Swapping residues in a nanobody against a Capnocytophaga toxin

The target was a type II toxin-antitoxin system RelE/ParE family toxin from Capnocytophaga canimorsus.

Target sequence: MSRLVVWTRIAENELYNSLDYWMKHNKSSVYSNKVFSSVQANLKLLIKNPYLGSPFRYAGVRRFTIMKRFSLYYYFDDDYLYIVHFWDNSRDLENF

Starting nanobody, numbered sequentially along its chain: EVQLVESGGGLVQAGGSLRLSCVASGIIFEYGITAWYRQPPGNERDWVATILGRLTFYADSVKGRFTVSRDNAKNTLYLQMNSLEPEDTATYYCWDQRNIIWGQGTLVTVSS

This is the structural model for those sequences.
């Protein structure tokens, strides 16, 4: 049985801000739609095999990089995959 | 109680159009990620379109033909489906991420 995906409020906002930035920067939704579609496609993989991401610093947290630019940070249990951050790797990382 | 109720499905000829609705009660669609998914007969549920704040996103297979929108006053999510093809035949589901809830689904059948 596949897991359900849960986004934290922080991760939702990070996703929105990143996609909105690229839409405004490019004056087009084309790139932002490609990013979102890639997120959806990779989430479909991750709910079936959450170990595809690499272990990250904190116990249980994993990182999965999309399009060589964006990272999903998540943890999971049998029922859910919890997205806790969505990060554009060209931006400064916030501490912890 | 939180509920999502889809409507607007039916039988339509290829090239035709349908508008699906998803009315929410017990939650407010404006705040979060809400989406349409579809499950073709004998297949897994596939992503169709998402509203994220003021942004909208579409699967490649429906881009340019489908439009997702939200009426915040009616707390209703819509999917306008144009230029329908037989491969669009599926049960269409409304999804609300915040409450982790699906609607019951509405069947769309596109005949050739």

All structures and binding effects described here came from computation rather than experiment.

The first candidate, R54Y/L55T in CDR2, was predicted to bind far worse than the starting sequence. Binder R54 had formed a salt bridge with target D20, while L55 lay against target Y16, L19, D20 and M23. Removing a charge and shrinking a hydrophobic side chain may both have hurt, but the model found no reliable binding arrangement to inspect.

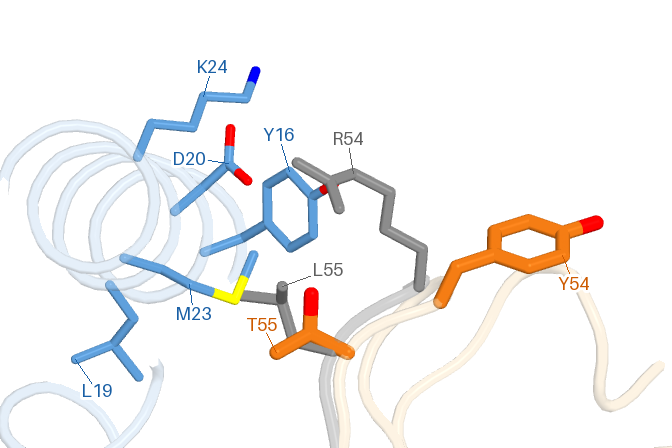
R54Y/L55T on the parent pose near target Y16, L19, D20 and M23, with old side chains gray, new ones orange and target residues blue. Each close-up shows one of several predicted models, with close polar atoms joined by dashes; the description keeps to bonds found in a majority of the models.

With N99G/I100K in CDR3, predicted affinity increased. Binder position 99 made no lasting contact before or after, and K100 rested on target V6 and Y80 as isoleucine had, something lysine's long hydrocarbon stem allows. The contacts did not explain the gain. This candidate became the parent sequence.

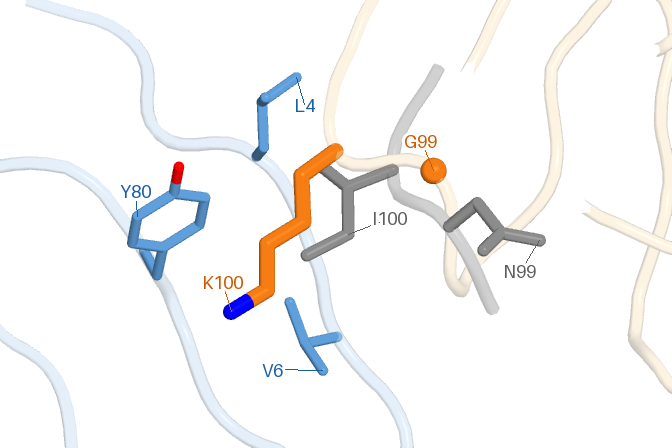
N99G/I100K beside target L4, V6 and Y80.

G32Q/R54K/F57I, spanning CDR1 and CDR2, was computed to be strongly unfavorable and yielded no dependable complex. Binder G32 had only grazed the target and R54 had hydrogen-bonded to target Y16, while F57 covered target L19, S32, N33 and F36. Isoleucine is hydrophobic but lacks a broad, flat ring, a possible cause that could not be separated from the other swaps.

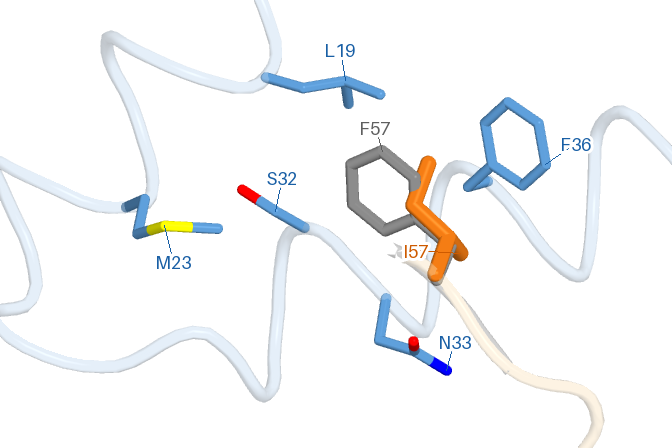
F57I on the parent pose, with target L19, S32, N33 and F36.

The modelled interface also deteriorated sharply with G32Y/T56W/F57E, and its geometry was uncertain. Two bulky rings replaced binder residues that had scarcely met the target. Glutamate, meanwhile, brought a charge to the position facing target L19 and F36, where shedding its water would probably be costly.

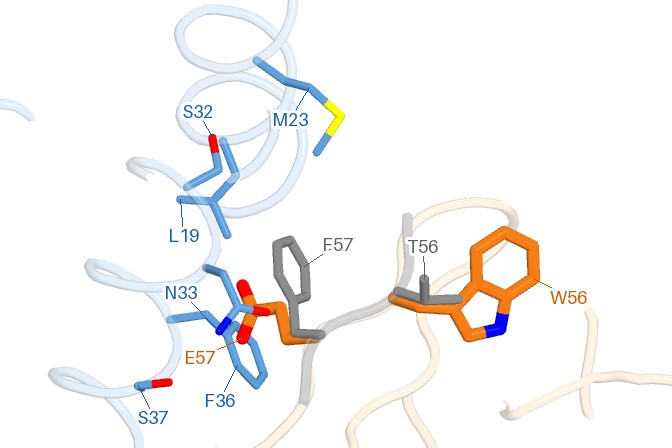
T56W/F57E on the parent pose near target L19, N33 and F36.

F57D/Q97S was predicted to bind much worse, again without a trustworthy structure. In CDR3, binder Q97 had hydrogen-bonded to target E12, a role serine can in principle fill. The short, charged aspartate in place of the binder's F57 ring seemed the likelier problem.

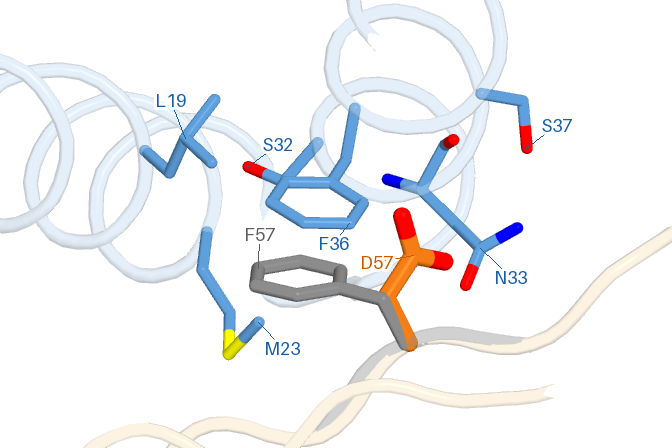
F57D on the parent pose, facing target L19, M23 and F36.

Predicted affinity decreased with G32S/G53K/F57A. Binder S32 still only brushed target E12, and K53 in CDR2 settled against target Y16. The nanobody shifted, however, leaving A57 against target F36, S37 and Q40. In the framework, binder Y37 lost its hydrogen bond to target Q40, and E44 lost its salt bridges to target K44 and K48. The missing ring may have let the binder slide.

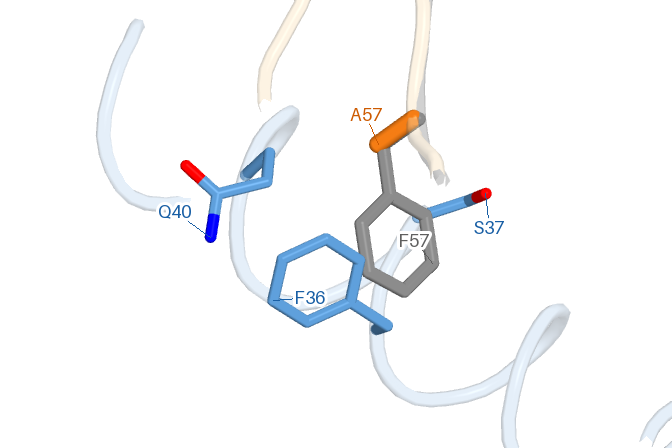
F57A with the old binder overlaid on the new pose, beside target F36, S37 and Q40.

L55F/F57S was computed to be unfavorable. Binder F55 extended leucine's contacts to target S32 and F36, and S57 hydrogen-bonded to target S37. Yet the nanobody moved again and gave up the same framework bonds, suggesting that a ring at position 55 could not stand in for one at 57.

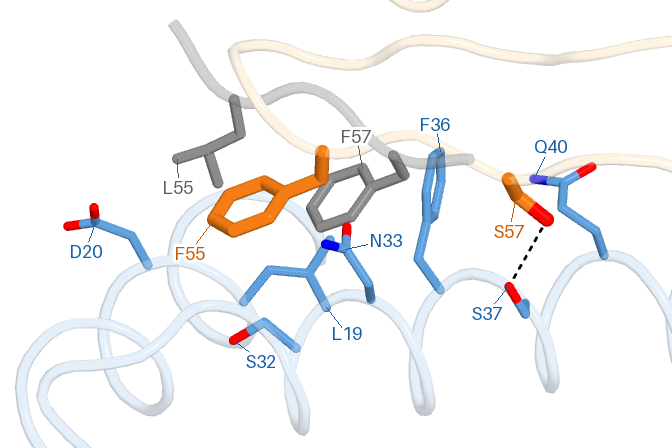
L55F/F57S among target L19, D20, F36, S37 and Q40.

For G32P/T50N/F57Y, predicted affinity decreased steeply, and no convincing complex emerged. Tyrosine preserved the ring at binder position 57, but proline restricted the CDR1 backbone, and the more polar asparagine replaced T50, a CDR2 residue resting on target F36. No single swap could be blamed.

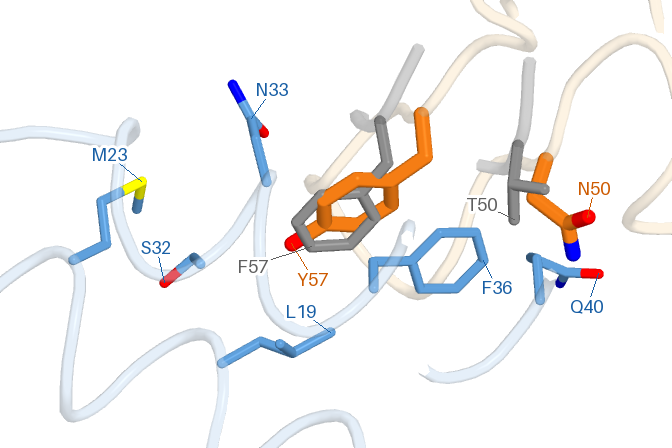
T50N/F57Y near target L19, N33, F36 and Q40.

G32H/L52H was likewise predicted to bind far worse, with no reliable placement on the target. Binder L52 in CDR2 had nestled against target L15 and Y16, a surface probably less suited to polar histidine. Losing the small, flexible glycine at binder position 32 may also have mattered.

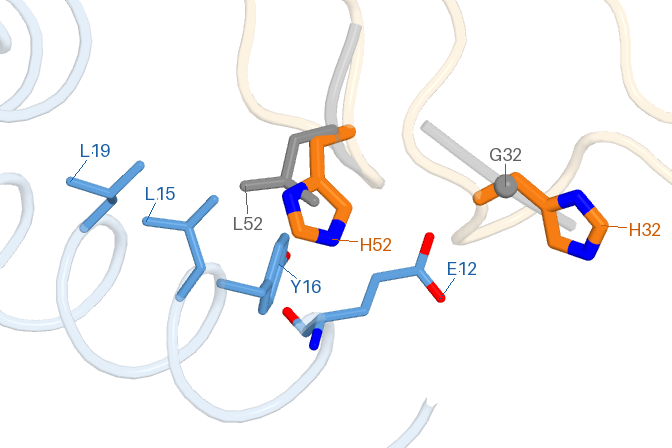
G32H/L52H beside target E12, L15 and Y16.

The modelled interface improved with F29D/G53R/Q97S. In CDR1, binder F29 had lacked a stable partner, whereas D29 formed a salt bridge with target R9. Binder R53 hydrogen-bonded to target N13 and lay against Y16, which glycine had hardly reached. Binder S97 kept the hydrogen bond to target E12 and paired backbone to backbone with W7, in a target strand. Together these gains apparently outweighed two like-charge approaches, binder D29 to target E12 and binder R53 to target R9. All three swaps entered the parent sequence.

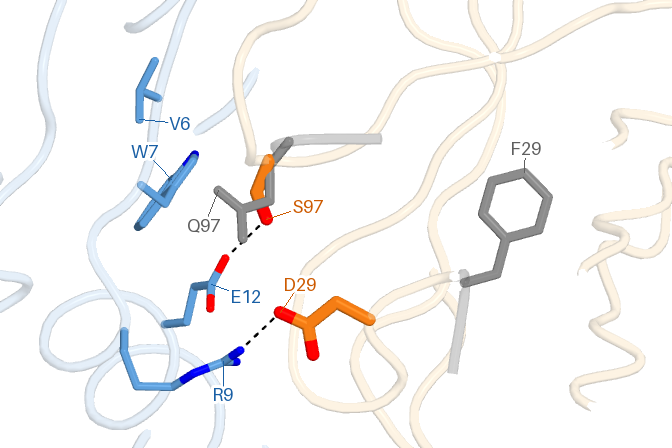
F29D/Q97S with target W7, R9 and E12.

I33P/L55F/S97D was computed to be highly unfavorable. Binder F55 touched the same residues as leucine, but P33 in CDR1 lost isoleucine's contact with target W7. Binder D97 lost serine's bonds to target W7 and E12 and put a negative charge beside that glutamate. The framework links to target Q40 and K44 also disappeared. Disruption around target W7 and E12 was a plausible cause.

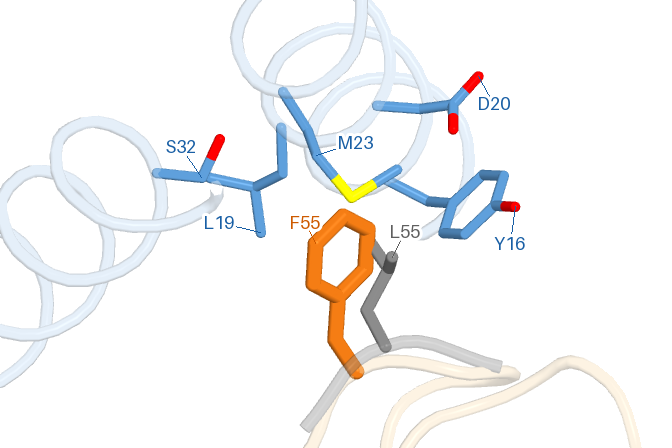
L55F beside target Y16, L19, D20 and M23.

The single swap L55Y increased predicted affinity. The binder's tyrosine gave up contact with target L19 but stayed against Y16, D20 and M23, and added a hydrogen bond to D20. A ring tipped with a hydroxyl seemed to suit this partly hydrophobic, partly acidic patch. Farther away, binder W95 and K100 gained hydrogen bonds to target V5 and Y80, and R98 gained a salt bridge to target E12. Y55 was kept in the parent sequence.

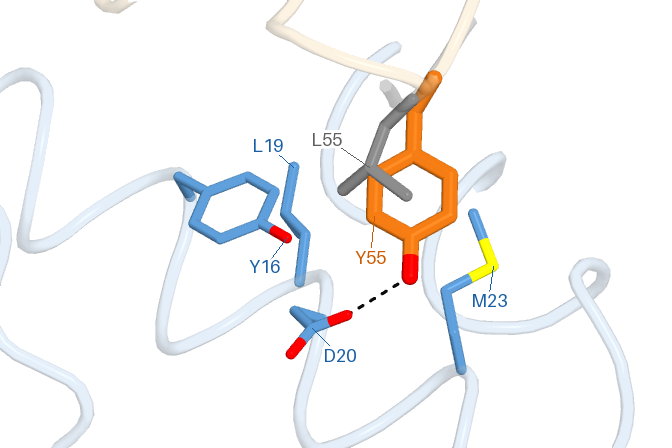
L55Y among target Y16, L19, D20 and M23.

R54H/F57Y left predicted affinity about the same. Binder H54 rested on target Y16, giving up arginine's salt bridge to target D20 but also its proximity to the positive K24, changes that may have offset each other. Binder Y57 retained target L19, N33 and F36, losing only M23. Tyrosine thus appeared tolerable here, though neither swap was adopted.

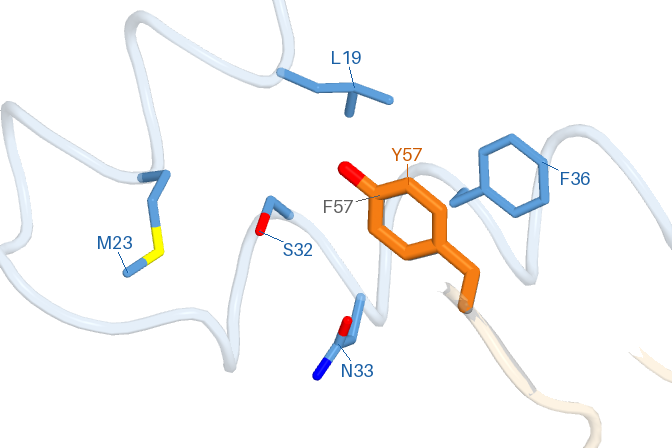
F57Y near target L19, M23, N33 and F36.

The candidate R53N/Y55L was predicted to bind worse. The shorter binder N53 still touched target Y16 but no longer hydrogen-bonded to N13. Binder L55 regained target L19 while losing the hydrogen bond to D20, and the neighboring R54 lost its salt bridge. This agreed with the earlier benefit of tyrosine, although position 53 may have contributed.

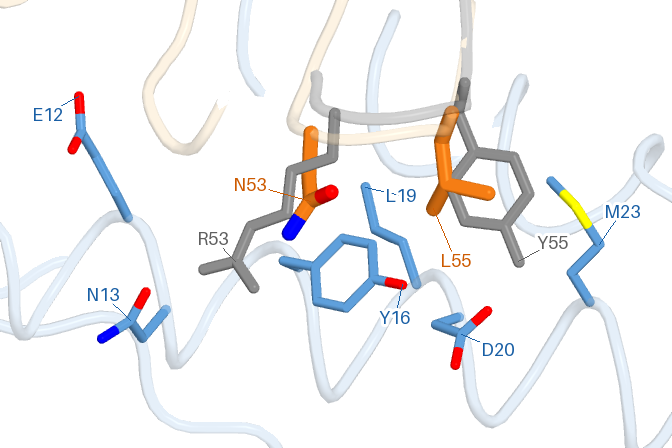
R53N/Y55L with target N13, Y16, L19 and D20.

With Y31G/F57S/G99N, the modelled interface deteriorated. Binder positions 31 in CDR1 and 99 in CDR3 had only marginal contacts to lose. Binder S57 left target L19, M23 and N33 and sat against F36 and Q40 as the nanobody shifted, breaking the framework bonds to target Q40, K44 and K48. This echoed the other candidates with alanine or serine at 57.

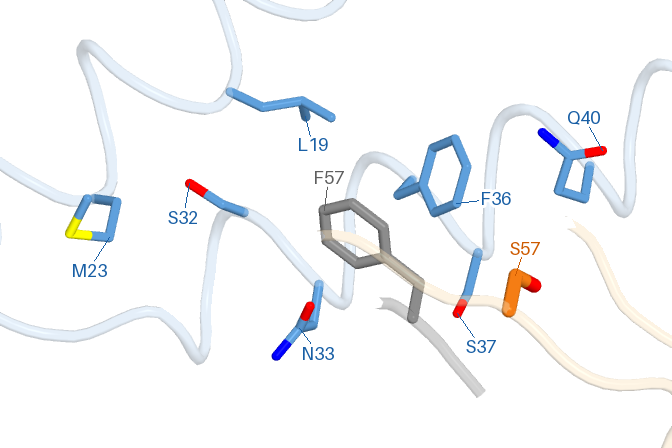
F57S near target L19, M23, F36 and Q40.

Y31H/T50Q brought a large decrease in predicted affinity and no credible complex. Binder Y31 had only skimmed target R9 and E12, whereas T50 sat on target F36. As with asparagine earlier, an amide at 50 may have fitted poorly against that ring, but neither swap was tested alone.

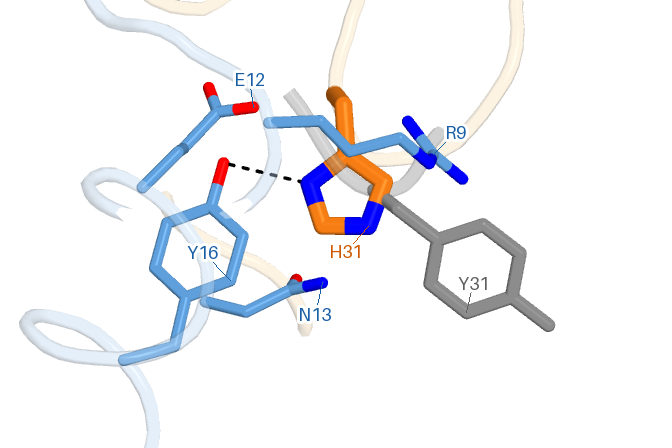
Y31H beside target R9, E12, N13 and Y16.

The best design overall was the last parent sequence, carrying F29D/G53R/L55Y/Q97S/N99G/I100K. It was predicted to bind far better than the starting nanobody, with a confidently modelled interface.

Final sequence: EVQLVESGGGLVQAGGSLRLSCVASGIIDEYGITAWYRQPPGNERDWVATILRRYTFYADSVKGRFTVSRDNAKNTLYLQMNSLEPEDTATYYCWDSRGKIWGQGTLVTVSS

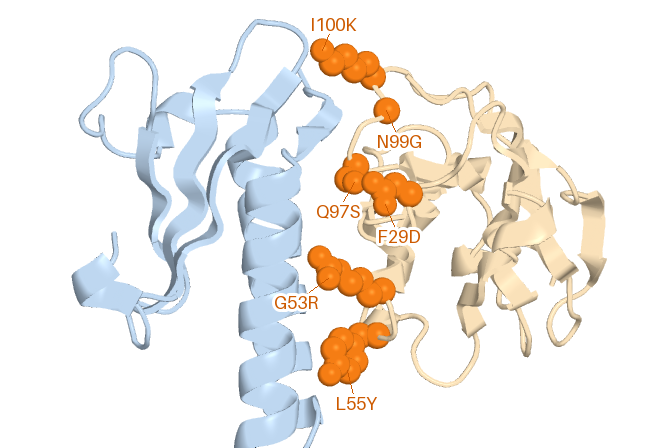
The whole final complex, with the target pale blue, the binder pale orange and side chains that differ from the start as orange spheres.

On the target's helices, the predictions favored a nanobody that covered L15, Y16, L19, M23 and F36 with largely nonpolar side chains: an aromatic ring at binder position 57, leucine at 52, a compact threonine at 50 and the framework's W47. Tyrosine at binder position 55, which also hydrogen-bonded to target D20, was the only swap shown to be favorable on its own.

Around that core, the predictions favored matched polar partners: binder D29 for target R9, a long arginine at 53 for target N13 and Y16, and binder Y37, E44 and D46 for target Q40, K48 and K44, respectively. By the target's strands, they favored binder I33 on target W7, a small neutral serine at 97 bonding to target W7 and E12, and binder K100 on target Y80.

The changes to avoid, judging from computed candidates that all combined several swaps, were a nonaromatic residue at binder position 57, an amide at 50, histidine at 52, proline at 33, an acid at 97 beside target E12, and replacement of the binder's G32.